# Fitting an antibody Fv to a CheY-subfamily response regulator

A loop methionine stands out at this site, offering a long, flexible, nonpolar side chain amid charged and polar neighbours. It belongs to the target, a two-component response regulator of the CheY subfamily from Cyanophyceae.

Target sequence, possibly one domain of the protein: MSHKQILIVDDDDTVRATVEFSLEVTTNWKILTACSGKEGLSLAQSKSPDLIILDVMMPVLDGIEVLQQLRTNISTQKIPVIFLTAKTLTQEQQKLKNLGVQGIISKPFDAINLEKQICLLLDW

Starting antibody Fv: VH: QVQLVQSGAEVKKPGASVKVSCKAFGYNIDLFSIHWVRQAPGQGLEWVGWIFPLLDKANYAQKFQGRVTMTRDTSISTAYMELSRLRSDDTAVYYCARHSSDVIGFAIWGQGTMVTVSS VL: DIQMTQSPSSVSASVGDRVTIACRASESIGSSLNWYQQRPGKAPQLLIYAASKLHSGVPSRFSGSGSGTDFTLTINSLQPEDFATYYCQQDETYPLTFGGGTKLEIK

Predicted complex (target, then binder):
Amino acid sequence: MSHKQILIVDDDDTVRATVEFSLEVTTNWKILTACSGKEGLSLAQSKSPDLIILDVMMPVLDGIEVLQQLRTNISTQKIPVIFLTAKTLTQEQQKLKNLGVQGIISKPFDAINLEKQICLLLDW
Amino acid sequence: QVQLVQSGAEVKKPGASVKVSCKAFGYNIDLFSIHWVRQAPGQGLEWVGWIFPLLDKANYAQKFQGRVTMTRDTSISTAYMELSRLRSDDTAVYYCARHSSDVIGFAIWGQGTMVTVSS
Amino acid sequence: DIQMTQSPSSVSASVGDRVTIACRASESIGSSLNWYQQRPGKAPQLLIYAASKLHSGVPSRFSGSGSGTDFTLTINSLQPEDFATYYCQQDETYPLTFGGGTKLEIK
């Protein structure tokens, strides 16, 4: 099992804590947290995580805008992204998938199986 | 070339509504939130709110809650701002604006739409 | 809401002068501060983002500095095209808020 560094970007304190706890009890991965899109971009650049779990709906800088900035910066452009989003229509999910992310995880998510979902989406 | 093109000037009476359009060219409108900013004659800039077009979800400055509705039609790459129960102090130029792909700031603006509210 | 206070409200200057414009936030916004130039009858144009970063195509005579609550826009060696109104704007949190503007007039 390889060491991984995961960055979670979500403005909801409870969501960040739940992701962090779930992955800490099921993996040896290092979990970084960001409470905003701006903080997320900064950490992605400075820490070069192996995966970014990215909330879509955030104030000031939303998850789609974050994804675009990640893709325009050569140091972050190849980092895989999984969107974390509230329940959406099938058509909206297809639009999100077409943005070049590795997957979508709906909120509320299954904290017990989060590691398994991530590994399935990334082929880890 | 990325561009935002707005609808033409409007003259309205107090109590009416206005719907301003903002058509996006050169990019997929789902990729960027559209913000609305207004400027009364001789005055500064005031943020009205924003829409997230992919999910059709909007957020408004408290001053405009209950009077403004922001929508979009992605099939024609257009965002809208509708302001109801117009008053004379709603007379302003209304702008749509967005970030660029690498700048957190309004790098791209529409040309503005003058809305005049007079009896 | 974060209130943005600009000073001065207007300034008269000559071509070639150095001008500074101040912007103060009512609470810390880190470096989440943008500067816009607006010529009469035109939409605002982004000059500076993230307090100090020059937007593409903006002349190097423009510079921004500051962090936290106190910010400055500096224009070195004014040119005729620089006579306009300048606005600061915070993007740390919603609602987005602008300073009251500084009108730069030819002396």

The structures here are computed, so every effect on binding is a prediction and not a measurement. Binder residues are marked HC (heavy chain) or LC (light chain), and unmarked residues are the target's. Numbering is sequential along each chain, without an antibody scheme.

At the start, HC Trp50, HC Phe52, HC Leu55 and HC Lys57 gather around that methionine, Met57. HC Leu54 lies against Ile64 and Leu96, while salt bridges join HC Asp30 to Lys95 and LC Asp91 to Lys38. Each mutant is built from the running best and compared with it.

## 1. HC His99 to Phe

With HC His99 to Phe, the Fv is predicted to bind far worse. The histidine, in CDR-H3, hydrogen-bonds to Glu65, which a phenyl ring cannot do. Losing that bond without compensation may be the cost, although the mutant cannot be placed reliably on the target.

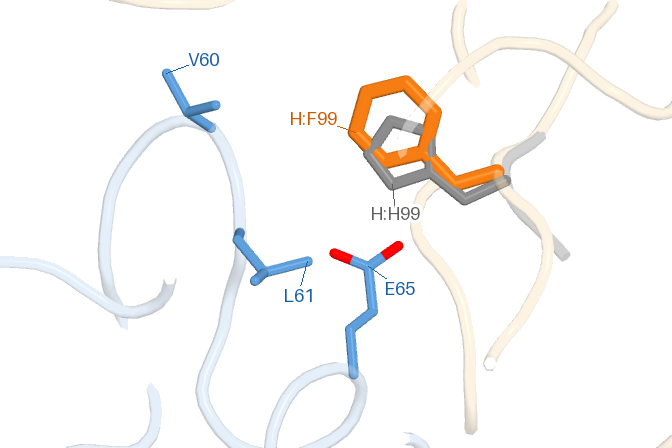
HC His99 to Phe, laid onto the earlier pose near Val60, Leu61 and Glu65, with the old side chain gray, the new one orange and the target's residues blue. In every panel, a dashed line is a polar contact in that particular model; some don't hold up in repeat predictions, and the text doesn't count them.

## 2. HC Leu55 to Asp

HC Leu55 to Asp is predicted to be very harmful. This CDR-H2 leucine rests against Met57, Thr88 and Glu92. The mutant's placement is uncertain, but aspartate would remove nonpolar surface and bring a negative charge toward Glu92.

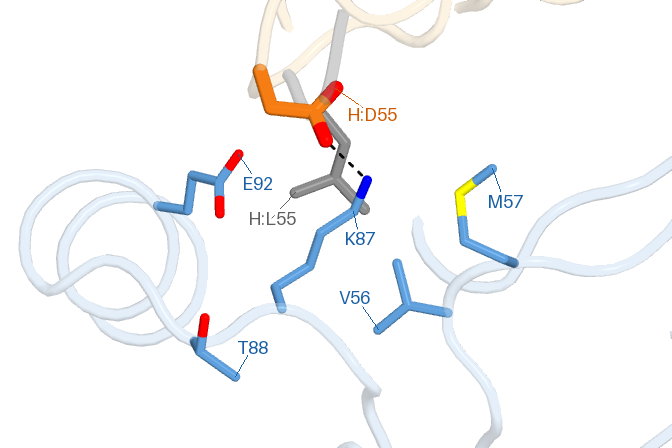
HC Leu55 to Asp, with Met57, Thr88 and Glu92.

## 3. HC Leu55 to Phe

The mutant carrying HC Leu55 to Phe is predicted to bind worse. The ring keeps contact with Glu92 but trades Met57 and Thr88 for Lys87 and Leu96. HC Leu54 gains a backbone hydrogen bond to Lys95, while HC Asp30 loses its salt bridge, HC Leu31 its backbone bond to Gln68, and HC Lys57 its contact with Met57. The extra bulk seems to shift the surrounding interface.

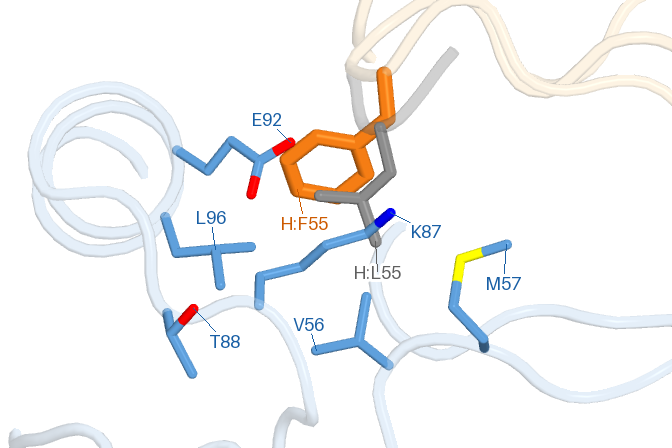
HC Leu55 to Phe, with Met57, Lys87, Glu92 and Leu96.

## 4. HC Phe32 to Tyr, HC Leu55 to Tyr, HC His99 to Leu and HC Val103 to Ala

Together, these four replacements are predicted to make binding far worse. Beforehand, HC Phe32 lies against Gln68, HC Leu55 meets Met57, HC His99 bonds to Glu65, and HC Val103 grazes Gln69. No dependable arrangement emerges afterward. A bulky ring at HC 55 and a nonpolar residue at HC 99 echo earlier losses, but neither can be singled out.

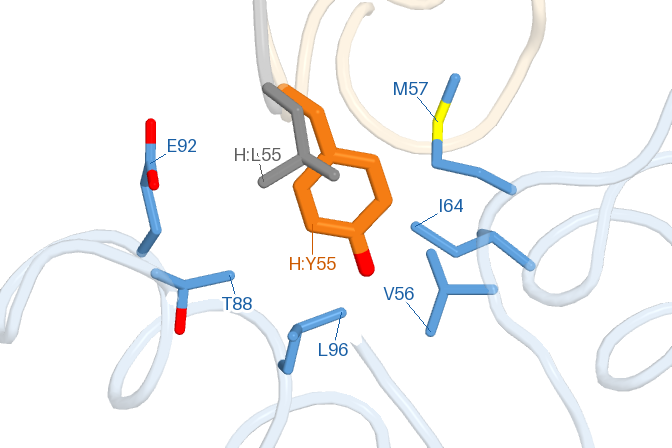
HC Leu55 to Tyr, laid onto the earlier pose near Met57, Ile64 and Glu92.

## 5. HC Ile104 to Trp

Predicted binding falls sharply with HC Ile104 to Trp. The CDR-H3 isoleucine fits against Lys38 and Leu61. An indole may be too large for that space, though the modelled complex is too uncertain to show it.

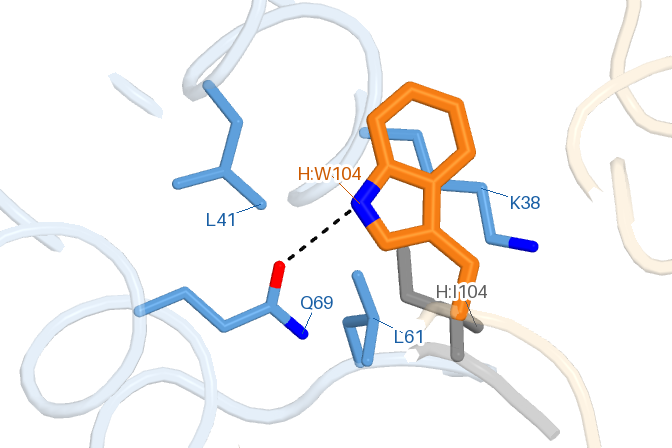
HC Ile104 to Trp, with Lys38, Leu41, Leu61 and Gln69.

## 6. HC Phe52 to Glu

Changing HC Phe52 to Glu is predicted to be strongly harmful. This CDR-H2 ring covers Val56, Met57, Asp62 and Ile64. The mutant has no well-defined position; plausibly, a carboxylate suits neither the nonpolar patch nor the like charge of Asp62.

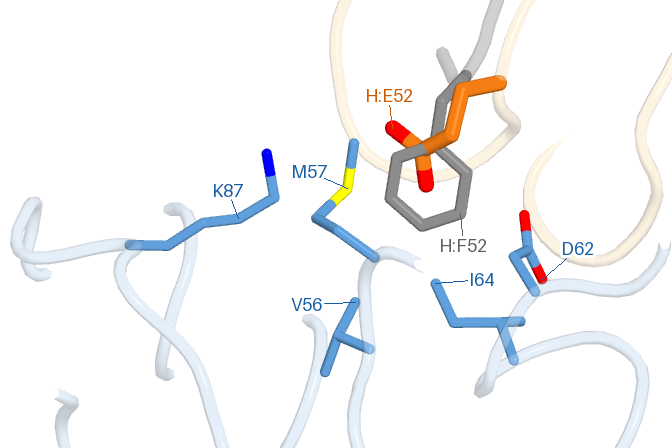
HC Phe52 to Glu, with Val56, Met57, Asp62 and Ile64.

## 7. HC Leu31 to His

After HC Leu31 to His, the Fv is predicted to bind much worse. The CDR-H1 leucine bonds to Gln68 through its backbone, which histidine could also do. With no trustworthy structure for the mutant, the contacts leave this loss unexplained.

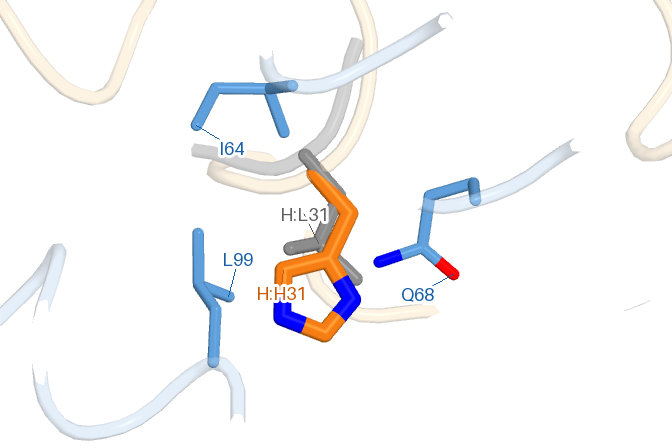
HC Leu31 to His, with Ile64, Gln68 and Leu99.

## 8. HC Ser101 to Asp

HC Ser101 to Asp is predicted to do substantial harm. The CDR-H3 serine only brushes Gln68, Gln69 and Thr72, and the aspartate's contacts cannot be assigned. Such light contact does not explain the loss, though added charge may be costly here.

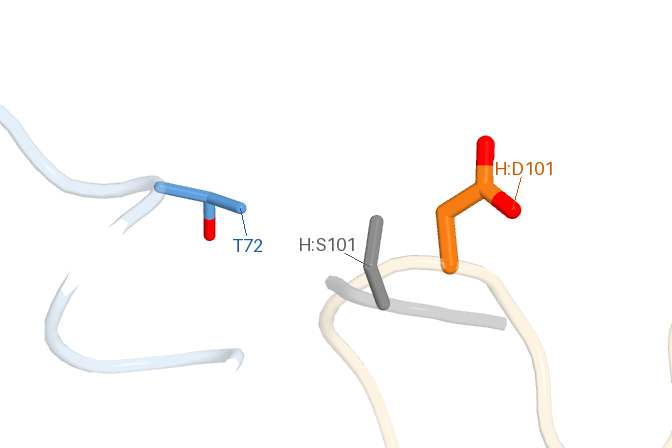
HC Ser101 to Asp, laid onto the earlier pose beside Thr72.

## 9. HC Phe52 to Asn, HC His99 to Gly, LC Thr93 to Arg and LC Tyr94 to Glu

This combination is predicted to bind far worse, so the starting design remains the running best. It removes the HC ring over Met57 and the histidine's bond to Glu65. In CDR-L3, it replaces a threonine that skims Val60 and a tyrosine that covers Pro59 and Val60. The mutant settles into no reliable position, and the blame cannot be divided.

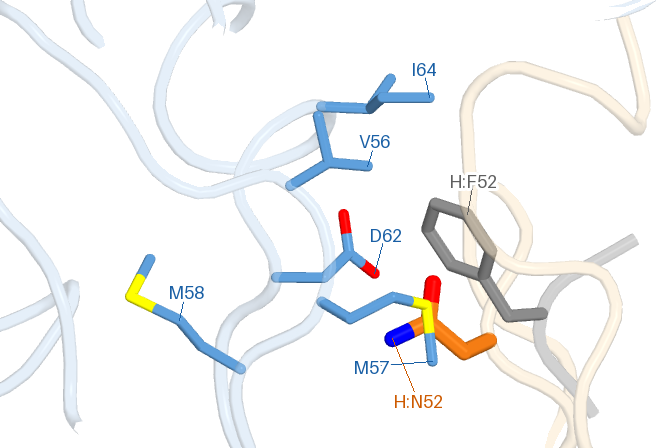
HC Phe52 to Asn, laid onto the earlier pose near Met57, Asp62 and Ile64.

## 10. HC Phe32 to Arg

HC Phe32 to Arg is predicted to be helpful, and this mutant becomes the running best. Where the CDR-H1 phenylalanine simply leans on Gln68, arginine hydrogen-bonds to it and lies along Glu65, forming a salt bridge. These polar contacts appear to outweigh the loss of the backbone bond from HC Leu31 to Gln68.

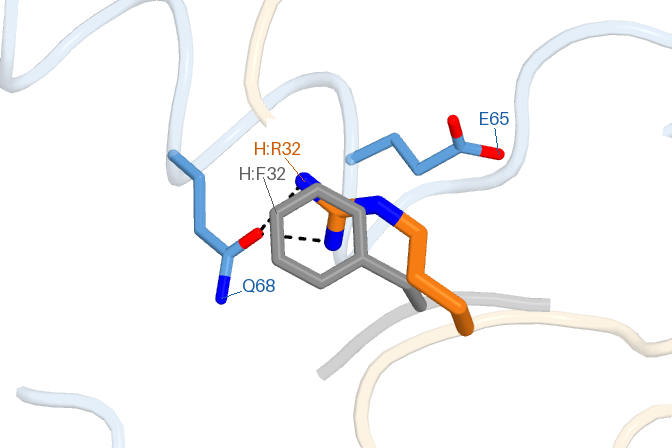
HC Phe32 to Arg, with Glu65 and Gln68.

## 11. HC Leu31 to Phe, HC Leu54 to Met, HC Lys57 to Met and LC Asp91 to Thr

Far worse binding is predicted for this set. In the running best, HC Leu31 lightly touches Ile64, Gln68 and Leu99, HC Leu54 nestles among Ile64, Lys95 and Leu96, and HC Lys57 meets Met57. Threonine cannot keep the salt bridge from LC Asp91 to Lys38. That is one possible cause, but the replacements arrive together and their new contacts are unresolved.

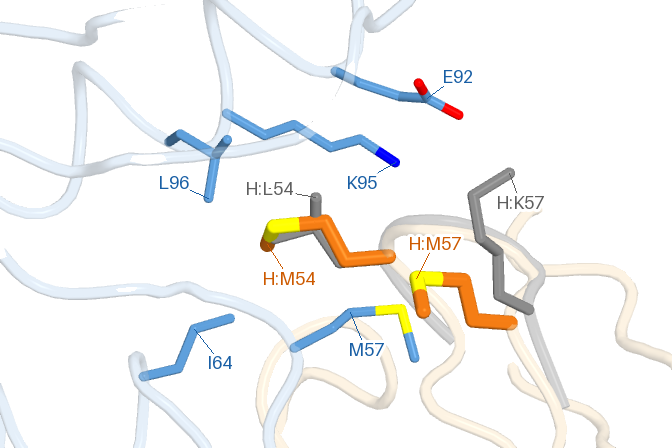
HC Leu54 to Met and HC Lys57 to Met, laid onto the earlier pose near Met57, Ile64, Lys95 and Leu96.

## 12. HC Phe52 to Ser

With HC Phe52 to Ser, binding is predicted to be much worse. Serine is probably too small to cover Val56, Met57 and Ile64 as the ring does, and nothing else changes to make up the lost surface. The mutant's own placement is doubtful.

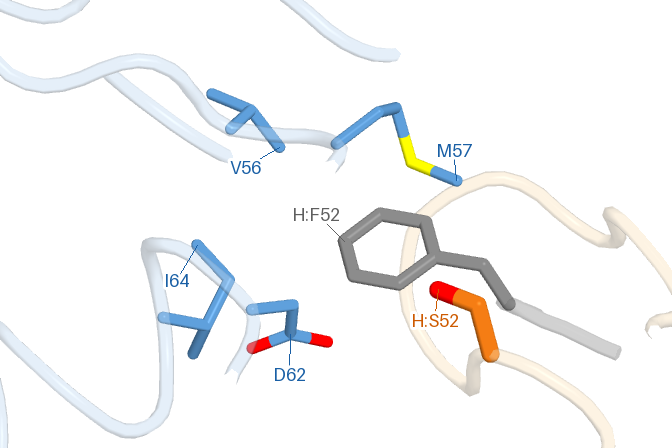
HC Phe52 to Ser, with Val56, Met57, Asp62 and Ile64.

## 13. LC Tyr94 to Leu

The mutant with LC Tyr94 to Leu is predicted to bind better and is carried forward. Leucine keeps the tyrosine's contact with Pro59 and Val60 but gives up its hydrogen bond to the Val60 backbone. A compact aliphatic group may fit this nonpolar stretch more comfortably, though the contacts alone do not explain the gain.

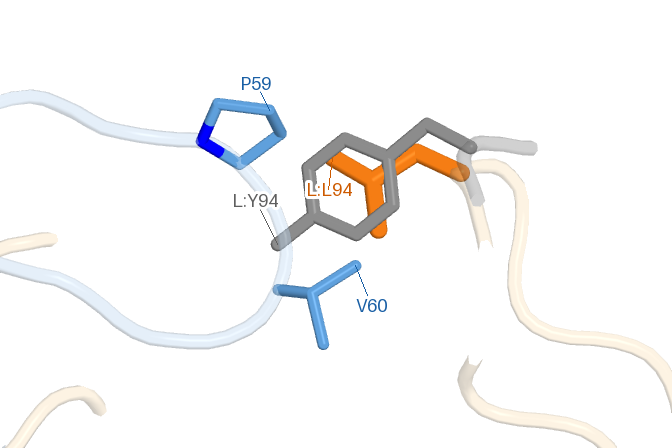
LC Tyr94 to Leu, with Pro59 and Val60.

## 14. HC Ser33 to Thr, HC Phe52 to Asn, HC Lys57 to Trp and HC His99 to Phe

As a group, these replacements are predicted to be helpful, and all four enter the running best. HC Thr33 keeps the serine's hydrogen bond to Asp62 and adds packing and a backbone bond with Glu65. HC Asn52 exchanges the ring's broad coverage for a hydrogen bond to Asp62. HC Trp57 takes the lysine's place against Met57, and HC Phe99 leaves Glu65 for Leu61.

Nearby, HC Leu31 and HC Arg32 settle against Gln68, and HC Ser101 gains a backbone bond to Thr72. The arginine loses its hydrogen bond to Gln68 and its packing against Glu65.

HC Phe99 alone is predicted to be very harmful, as is every earlier mutant lacking HC Phe52, so context appears to matter. Perhaps threonine takes over Glu65 while tryptophan restores aromatic cover on Met57, but no mutant isolates either effect.

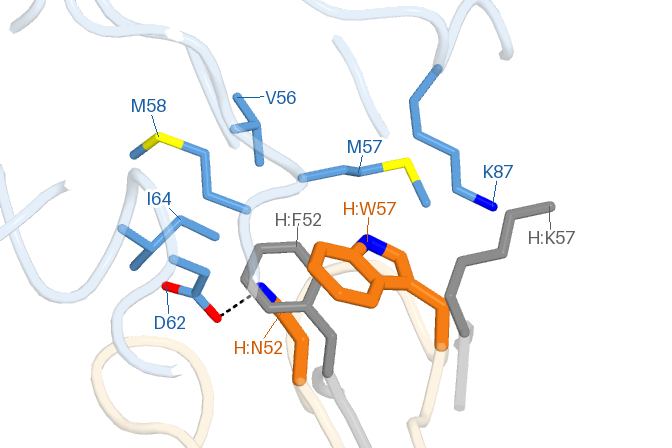
HC Phe52 to Asn and HC Lys57 to Trp, with Met57, Met58, Asp62 and Ile64.

## 15. HC Leu54 to Lys

HC Leu54 to Lys is predicted to be very harmful and is not kept. This CDR-H2 position still touches Ile64 and Lys95 but swaps Leu96 for Leu99, and HC Asp30 loses its salt bridge to Lys95. HC Leu55 shifts from Glu92 toward Ile64 and Leu96, and HC Phe99 picks up Glu65. A positive charge probably sits poorly in a nonpolar patch next to Lys95.

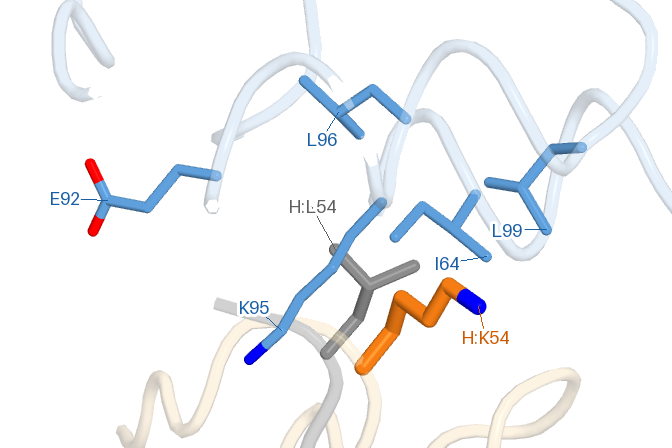
HC Leu54 to Lys, with Ile64, Lys95, Leu96 and Leu99.

## 16. HC Arg32 to Phe

Returning HC Arg32 to Phe is predicted to give better binding, and the replacement is kept. Both side chains lie against Gln68. The salt bridge to Glu65 disappears, as does a close approach of like charges between HC Arg72 and Lys95. Arginine may have less to offer now that HC Thr33 engages Glu65 and its own hydrogen bond to Gln68 is gone.

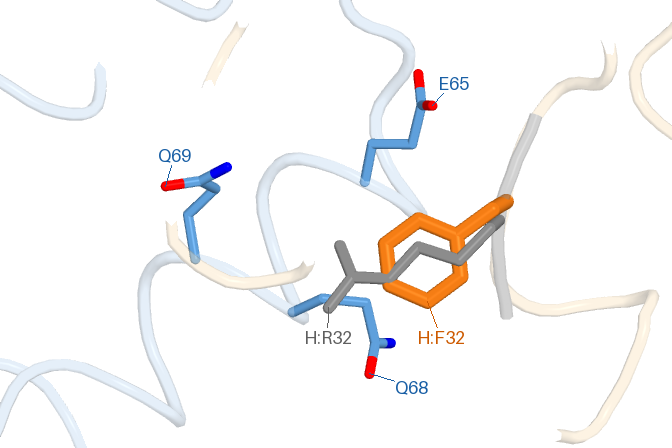
HC Arg32 to Phe, with Glu65, Gln68 and Gln69.

## The final design and what the target favors

This last mutant is the overall best, with a confidently modelled interface and far better predicted binding than the start. It differs from the start by HC Thr33, HC Asn52, HC Trp57, HC Phe99 and LC Leu94.

Final design: VH: QVQLVQSGAEVKKPGASVKVSCKAFGYNIDLFTIHWVRQAPGQGLEWVGWINPLLDWANYAQKFQGRVTMTRDTSISTAYMELSRLRSDDTAVYYCARFSSDVIGFAIWGQGTMVTVSS VL: DIQMTQSPSSVSASVGDRVTIACRASESIGSSLNWYQQRPGKAPQLLIYAASKLHSGVPSRFSGSGSGTDFTLTINSLQPEDFATYYCQQDETLPLTFGGGTKLEIK

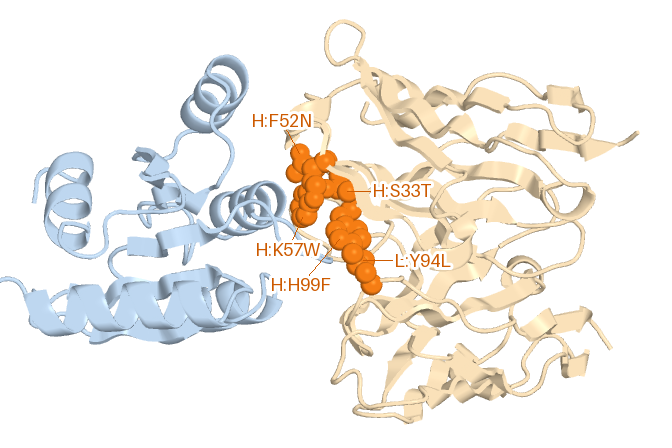
The whole final complex, with the target pale blue, the binder pale orange and the side chains that differ from the start as orange spheres.

The predictions favor nonpolar cover along the target's loop: HC Leu55 on Val56 and Met57, HC Trp57 on Met57 and Met58, LC Leu94 on Pro59 and Val60, and HC Phe99 and HC Ile104 on Leu61. On the helices, HC Leu54 suits Ile64 and Leu96, while HC Leu31 and HC Phe32 rest on Gln68.

Polar partners complete the modelled interface. HC Thr33 and HC Asn52 offer neutral hydrogen bonds to Asp62, and the acidic HC Asp30 and LC Asp91 pair with Lys95 and Lys38, respectively.

The predictions disfavor acids at HC 52, HC 55 and HC 101, lysine at HC 54, histidine at HC 31, and large rings at HC 55 and HC 104. Preferences at HC 32, HC 52 and HC 99 depend on their neighbours, so a replacement rejected in one setting can still belong to a combination predicted to bind better.